Q: The target is a bacterial DUF1488 domain-containing protein: MTTRGFHRTLRGYHDGYRFVLTITSSDHDVFSYTAAVDGTEVELRPEGLIRSKSDAMQLGMAAVERHVAGLASRR

The starting binder is a nanobody: EVQLVESGGGLVQAGESLRLSCAASGSVSSFSFVGWYRQPPGKQREGVAAIYANIYYDYAESVKGRFAISKANAKNTVYLQMNSLRPEDTAVYYCKVLHRGVAYWGQGTQVTVSS

Folding the sequences together gives this model.
């Protein structure tokens, strides 16, 4: 099933930090994500093709969690 | 390290209900993802229901309106309420969480639905 033009933004808080996660899809059912925590763009882990919305959302949330964990350890 | 223990599986007749539980060794309110997957006999594991960041709920089309994911933060437990069960829901059910960017899985609980 194609998900051409798919775009979803999740907004919320994790461990007190505000995040924004954006999921997009191309014509080939390949998903991408970007994330920011308190306005700072989150580093993305290198990975292969993301073939489902659920995988993209999970990878995005994992990136948010890793970023937030790094902030907490600096305190 | 997060440990997850599923329970509540069993053998039921079509049309009956079951509630699965996934007890976590950590605070479920801190998990950015909690979800249920299932692996039917001879098939690949597939997503069933999920909560992202305590805000966004998602379900497989085949279970919408019949299954409901929830969590009780005070009990550190994730639930899957399964109503109107059908033989095709027969599978091993697994819970999964993300904690600090790492995924953890339970050992699974068998659900068998006879016609």
């Amino acid at each position: 099933m194609t998900t051409r033009g798919f775009h979803r933004t999740l907004r919320g808080y994790h461990d007190g930090y505000r995040f924004v996660l954006t999921i997009t899809s191309s014509d080939h059912d390949v998903f991408s994500y970007t994330a920011a925590v308190d306005g700072t763009e989150v580093e993305l882990r290198p990975e292969g093709l993301i073939r489902s919305k659920s995988d993209a959302m999970q990878l995005g949330m994992a990136a948010v969690e890793r970023h937030v964990a790094g902030l907490a350890s600096r305190r | 390290e997060v440990q997850l223990v599923e329970s509540g599986g069993g053998l039921v007749q079509a049309g009956e209900s079951l509630r699965l539980s996934c007890a976590a060794s950590g605070s479920v309110s801190s998990f950015s993802f909690v979800g249920w997957y299932r692996q039917p006999p001879g098939k690949q594991r597939e997503g069933v229901a999920a909560i992202y960041a305590n805000i966004y709920y998602d379900y497989a089309e085949s279970v919408k309106g019949r299954f409901a994911i929830s969590k009780a933060n005070a009990k550190n437990t994730v639930y899957l309420q399964m109503n109107s069960l059908r033989p095709e829901d027969t599978a091993v059910y697994y819970c999964k969480v993300l904690h600090r960017g790492v995924a953890y899985w339970g050992q699974g609980t068998q659900v068998t639905v006879s016609s």

Where do they meet?

A: The binder sits against a target helix bearing K53, S54, M57, Q58, M61, A62 and E65, and neighboring strands bearing R8, L10 and F19. Numbering runs sequentially along each chain, not by an antibody scheme. Every structure and outcome here is a model's prediction rather than a laboratory measurement.

Q: What happens with the binder edits F33K, D58N and L98Y?

A: Binder F33 rests on target Q58, D58 forms a salt bridge with target K53, and L98 touches target Q58 and A62. The result is a large predicted loss, with no reliable placement of the binder. Losing both a charge pair and nonpolar packing may contribute, but the edits cannot be separated.

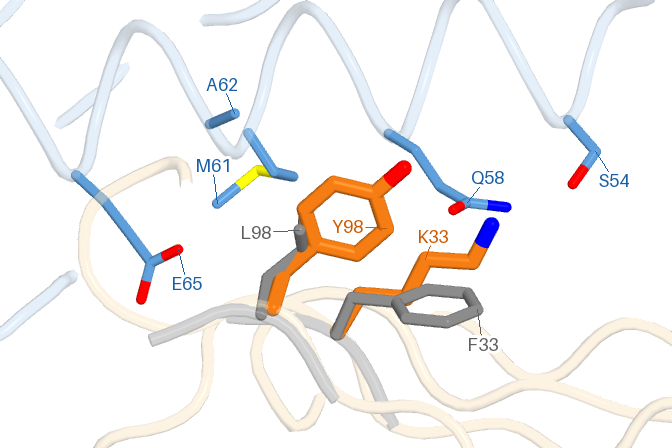
L98Y and F33K are overlaid on the earlier pose near target Q58, M61 and A62, with old side chains gray, new ones orange and target residues blue. In every panel, a dashed line is a polar contact in that particular model; a bond that most other predictions lack is treated as absent in the text.

Q: What about V102E?

A: V102, in CDR3, has no consistent contact with the target. The modelled interaction gets stronger. The glutamate forms a salt bridge with target R45, which probably outweighs binder A53 losing touch with target M61. This variant becomes the parent sequence, on which further edits are made.

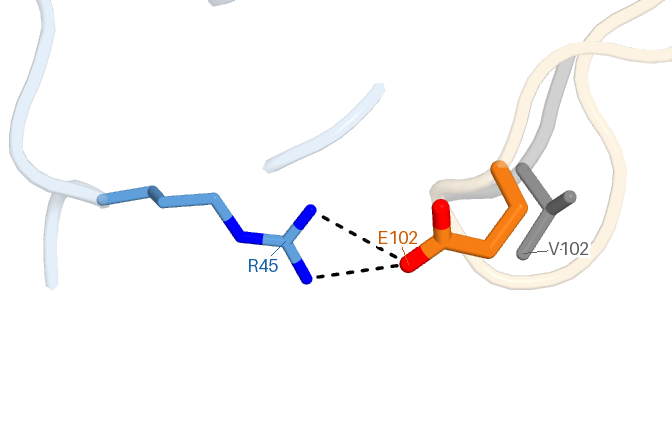
V102E is shown with target R45.

Q: And Y52W, R100Y and G101Y?

A: Y52, in CDR2, hydrogen-bonds to target S54 and lies against M57, while binder R100 and G101 hold target E65 through their backbones. The combination is expected to hurt badly, and no dependable pose emerges. Three bulky rings may be more than these close contacts can accommodate.

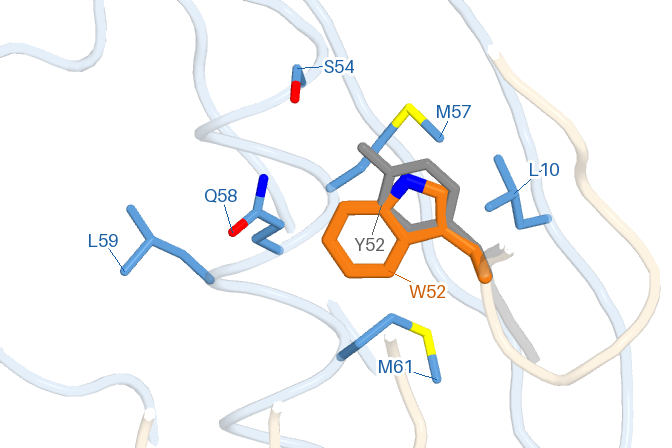
Y52W is overlaid on the earlier pose near target S54, M57 and M61.

Q: How does Y56S fare?

A: Y56, also in CDR2, covers target L10 and hydrogen-bonds to the backbone of target R11. This is a predicted loss. Serine still touches L10 and binder A53 regains target M61, but the R11 bond disappears. Serine probably covers too little of the strand.

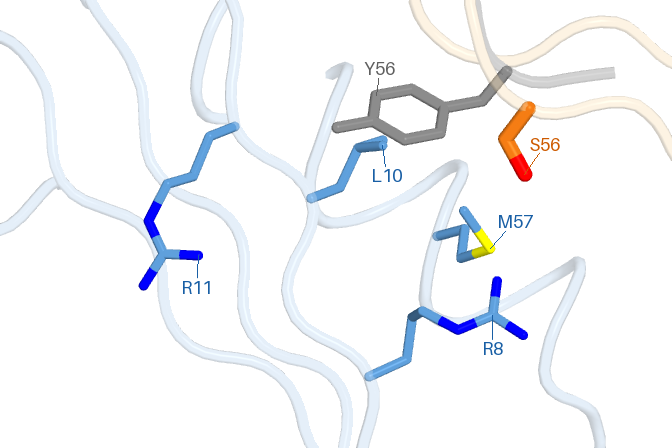
Y56S is shown with target R8, L10, R11 and M57.

Q: What do Y52F and L98I do?

A: Y52 contacts target S54 and M57, and L98, in CDR3, now lies across target Q58, M61 and A62. The modelled interaction gets much weaker. F52 touches target S54, M57 and Q58 but cannot make the hydrogen bond, and I98 misses M61. Bonds from binder S32 to target E65 and binder Y56 to target R11 also go, suggesting that these conservative edits together shift the loops.

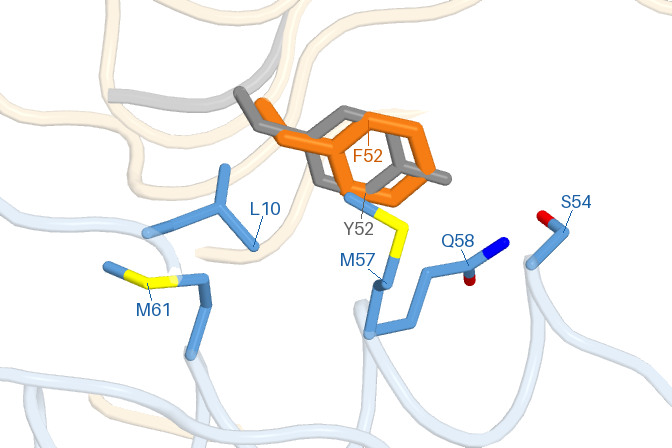
Y52F is shown with target S54, M57 and Q58.

Q: And G101A?

A: G101 bonds to target E65 through its backbone. The prediction is essentially unchanged, so the parent sequence keeps glycine. Alanine preserves that bond and touches target A62 and R66, while binder S32 loses its backbone bond to E65. A methyl group seems to fit without net benefit.

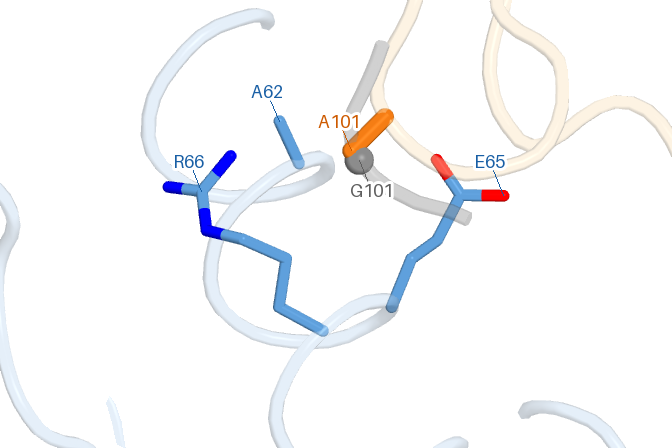
G101A is shown with target A62, E65 and R66.

Q: What comes of F33R, Y52L and Y56M?

A: These rings meet the target at Q58, at S54 and M57, and at L10 and R11, respectively. A large predicted loss follows, and the binder's position becomes uncertain. Removing three aromatics at once may strip away too much packing.

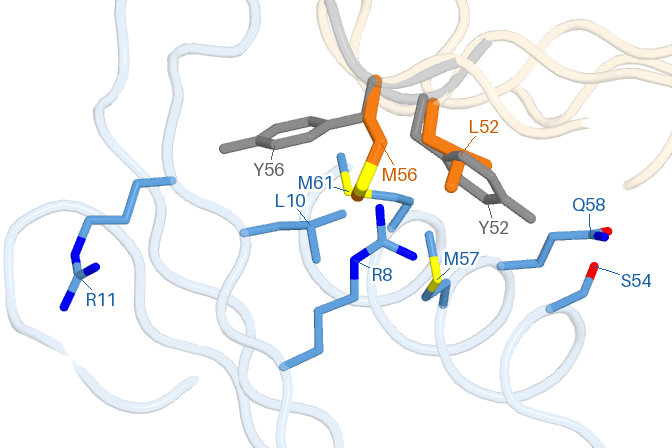
Y52L and Y56M are overlaid on the earlier pose near target L10, R11, S54 and M57.

Q: How about Y52D, L98Y and G101Y?

A: All three face the target helix: Y52 at S54 and M57, L98 at Q58, M61 and A62, and G101 at E65. Together the edits are expected to hurt severely, leaving no trustworthy pose. A charge beside methionine and crowding in CDR3 are both plausible causes.

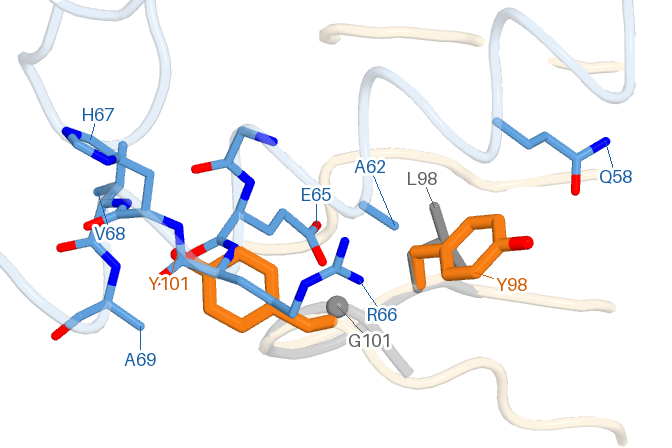
G101Y and L98Y are overlaid on the earlier pose near target Q58, A62, E65 and R66.

Q: What does A53L do?

A: Binder A53, in CDR2, sits against target F19. The modelled interaction becomes far weaker. Leucine reaches both F19 and target M61, but binder S32 loses its packing and backbone bond with target E65, and binder Y56 loses target R11. The larger side chain may wedge its neighbors away, so an added contact need not mean a better fit.

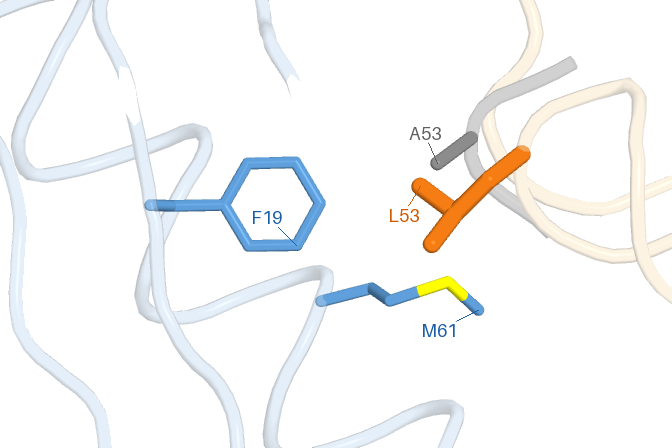
A53L is shown with target F19 and M61.

Q: And Y56F with H99N?

A: Y56 contacts target L10 and R11, and H99 has a backbone bond to target E65. The prediction stays about level, and neither edit is kept. F56 lies against target R8, L10 and M57, N99 only grazes E65, and binder S30 gains a hydrogen bond to target D15. Set beside Y56S, this suggests that the ring matters more than its hydroxyl.

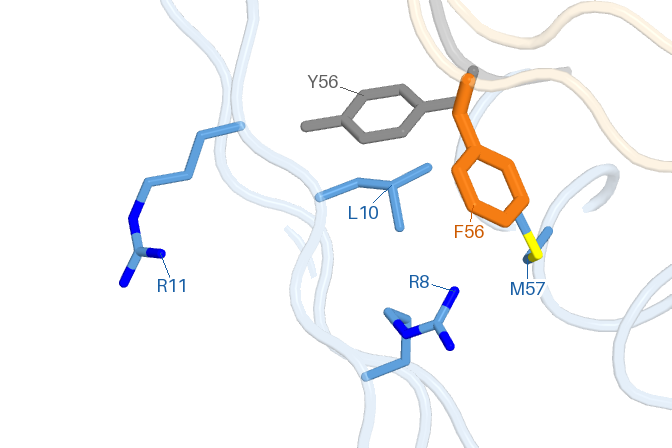
Y56F is shown with target R8, L10, R11 and M57.

Q: What about G101P?

A: The glycine's contact is its backbone bond to target E65. Proline brings a large predicted loss, with no settled binding geometry. It lacks a backbone NH and restricts the loop's shape, either of which could explain why it differs from alanine.

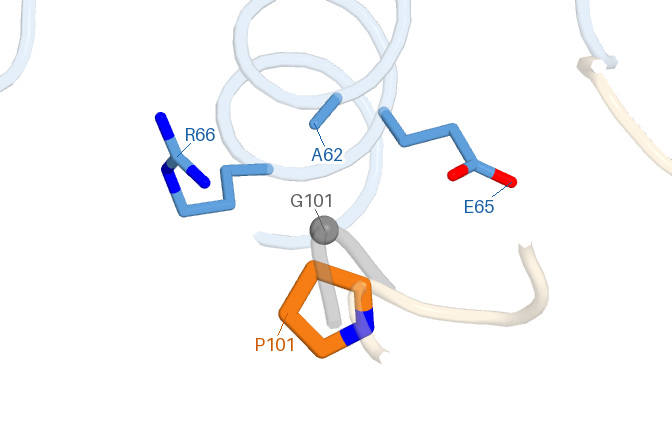
G101P is shown with target A62, E65 and R66.

Q: How do Y52W and R100Q fare?

A: Y52 meets target S54 and M57, and the R100 backbone bonds to target E65. The pair is expected to hurt greatly, and the binder cannot be placed with confidence. Both variants with W52 behave this way, which casts suspicion on its bulk, although both also alter R100.

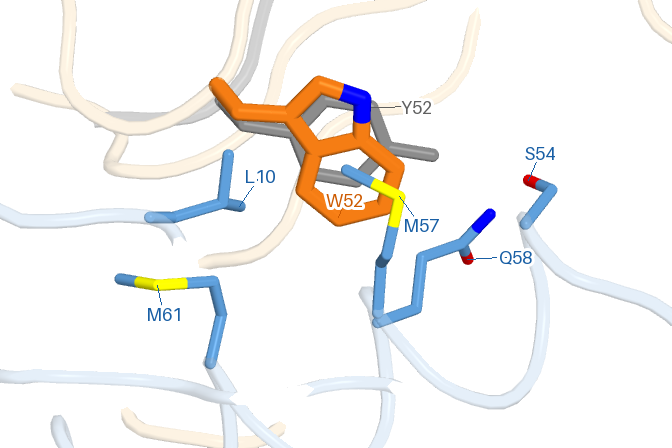
Y52W is shown with target L10, S54, M57 and M61.

Q: And Y52I with D58E?

A: Y52 has those same contacts, while binder D58 now only brushes target K53. This is a predicted gain, and both edits enter the parent sequence. I52 nestles among target L10, M57 and M61, while E58 forms salt bridges with target R8 and K53 and touches M57. Isoleucine probably suits the nonpolar patch and glutamate adds reach, though neither can be credited alone. Elsewhere, binder Y37 and K96 engage target D55 and the binder Y59 backbone bonds to K53, while binder S32 loses some helix contacts.

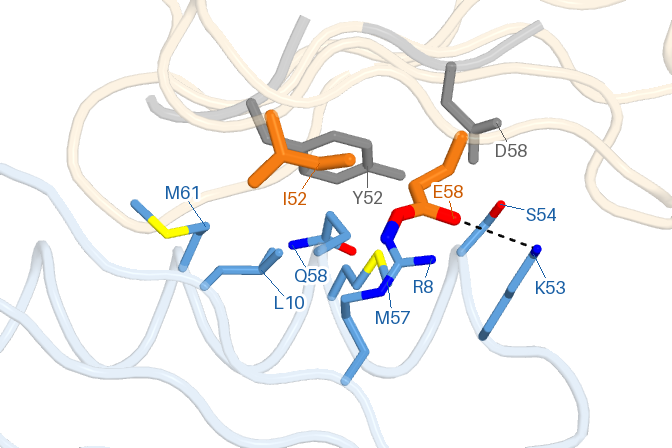
Y52I and D58E are shown with target R8, L10, K53, M57 and M61.

Q: What follows from Y56R and Y59G?

A: Y56 holds target L10 and R11, and Y59 has that backbone bond to target K53. The modelled interaction weakens sharply. R56 finds no stable partner, G59 scarcely reaches the target, and binder E58 loses both salt bridges, although binder Y57 picks up target L10 and M57. Arginine near target R8, or a more flexible backbone, may rearrange CDR2.

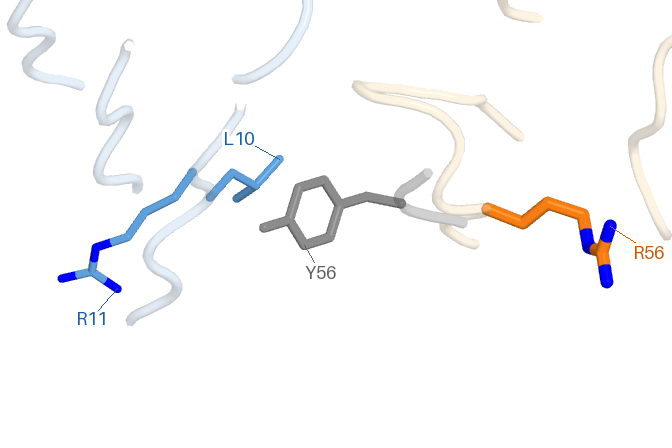
Y56R is shown with target L10 and R11.

Q: What about F33Y, K96L and H99R?

A: F33, in CDR1, touches target Q58. K96 packs against and hydrogen-bonds to Q58 and pairs with target D55, while H99 just grazes target E65. The set is expected to help, and all three join the parent sequence. Y33 spans target Q58 and M61, L96 keeps the Q58 packing without the polar bonds, and R99 remains marginal. Binder S32 moves its hydrogen bond from E65 to target H14. Better packing around Q58 may outweigh the lost salt bridge.

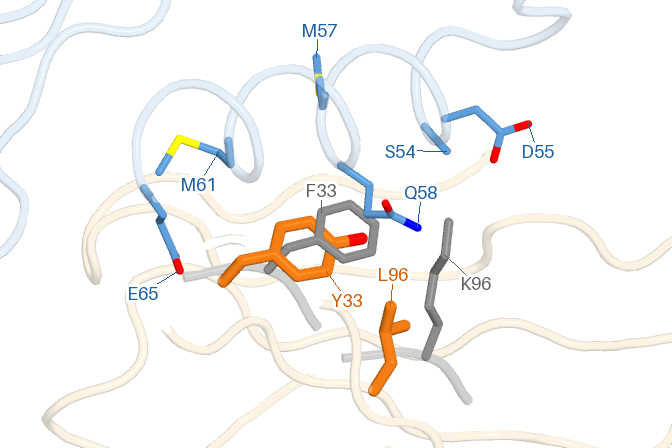
F33Y and K96L are shown with target D55, Q58 and M61.

Q: And G101D?

A: The G101 backbone now bonds to both target E65 and R66. The predicted loss is large, and no convincing pose remains. Aspartate probably crowds this turn and repels E65.

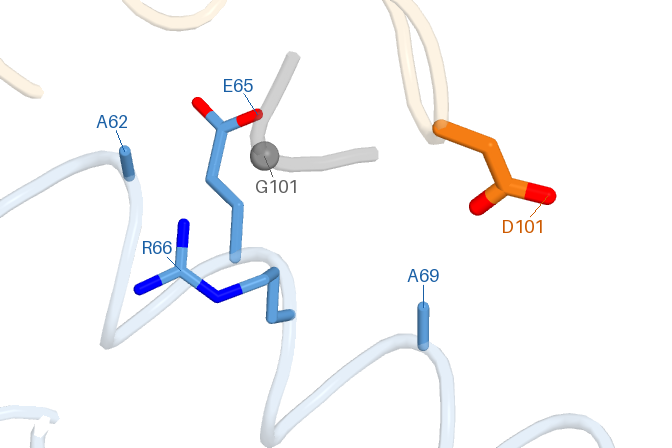
G101D is overlaid on the earlier pose near target A62, E65, R66 and A69.

Q: What do Y33F and N54D do?

A: Y33 rests on target Q58 and M61, whereas binder N54 has no lasting contact. The modelled interaction gets weaker. F33 touches target M57, Q58 and M61, and D54 stays unengaged. Binder S32 switches its bond back from H14 to E65, and binder Y37 loses target D55. The hydroxyl may help position CDR1, but the added charge could also be responsible.

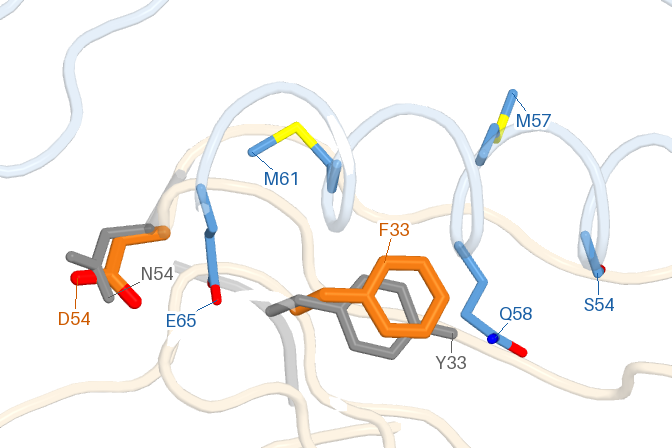
Y33F and N54D are shown with target M57, Q58 and M61.

Q: How about S32D, E58D and L98R?

A: S32 bonds to target H14, E58 pairs with target R8 and touches M57, and L98 covers target M61, A62 and E65. This variant is a large predicted loss. D32 keeps H14 but sits near the like charge of E65, R98 touches only target Q58, and binder Y33 loses M61. D58 bridges to both R8 and target K53, so repulsion and lost helix packing seem the likelier causes.

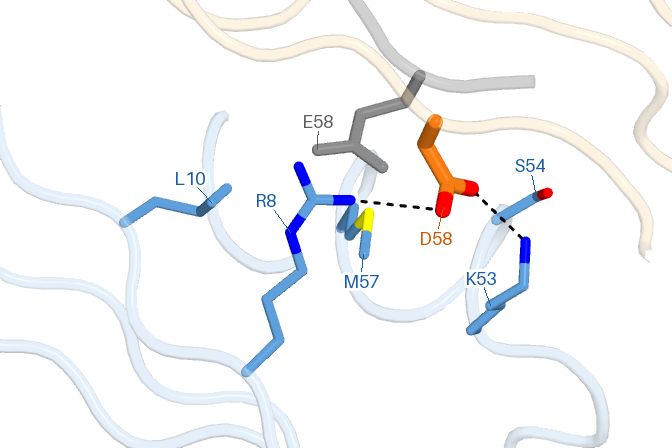
E58D is shown with target R8, K53 and M57.

Q: And Y56D?

A: Y56 still lies on target L10 and bonds to the R11 backbone. The edit is expected to hurt. Aspartate touches L10 and gains a salt bridge with target R8, but the R11 bond goes, as does binder Y37's bond to target D55. The charge pair apparently cannot replace the ring.

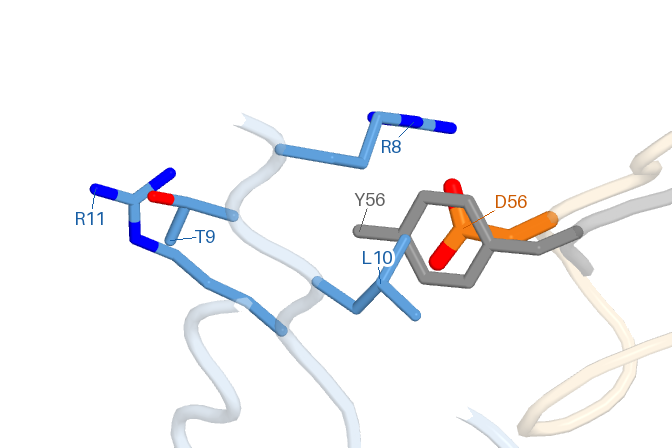
Y56D is shown with target R8, T9, L10 and R11.

Q: Which design comes out best overall?

A: The one carrying F33Y, Y52I, D58E, K96L, H99R and V102E, a large predicted gain over the start with a confidently modelled interface: EVQLVESGGGLVQAGESLRLSCAASGSVSSFSYVGWYRQPPGKQREGVAAIIANIYYEYAESVKGRFAISKANAKNTVYLQMNSLRPEDTAVYYCLVLRRGEAYWGQGTQVTVSS

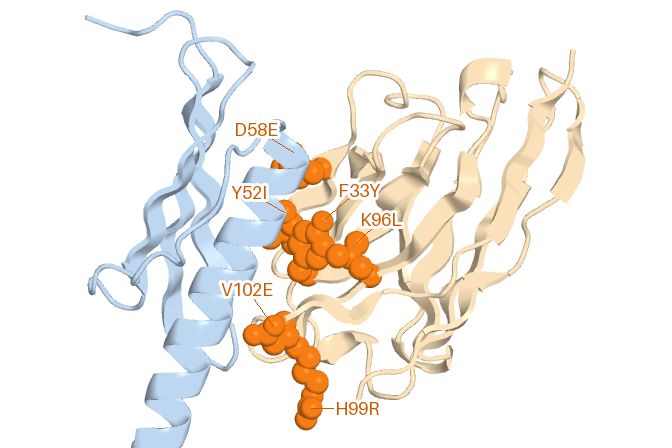
The whole final complex is shown with the target pale blue, the binder pale orange and side chains that differ from the start as orange spheres.

Q: What does this target want from a binder?

A: The predictions favor closely fitted packing over target L10, F19, M57, Q58 and M61. On the binder, that means isoleucine at 52, a small alanine at 53, an aromatic ring at 56, tyrosine at 33, and leucines at 96 and 98, though the evidence at 33, 52, 96 and 98 comes only from combined edits.

Around that core, they favor binder E58 facing target R8, and hydrogen bonds from binder S32 and Y37 to target H14 and D55. Glutamate at 102 is expected to help, although its bridge to target R45 is not among the final contacts. Binder positions 100 and 101 hold target E65 through the backbone, with glycine or alanine fitting at 101.

The predictions argue against leucine at 53, small polar residues at 56, and proline or aspartate at 101. Less directly, they disfavor tryptophan at 52, bulky or charged replacements at 98, and an acid at 32 beside target E65.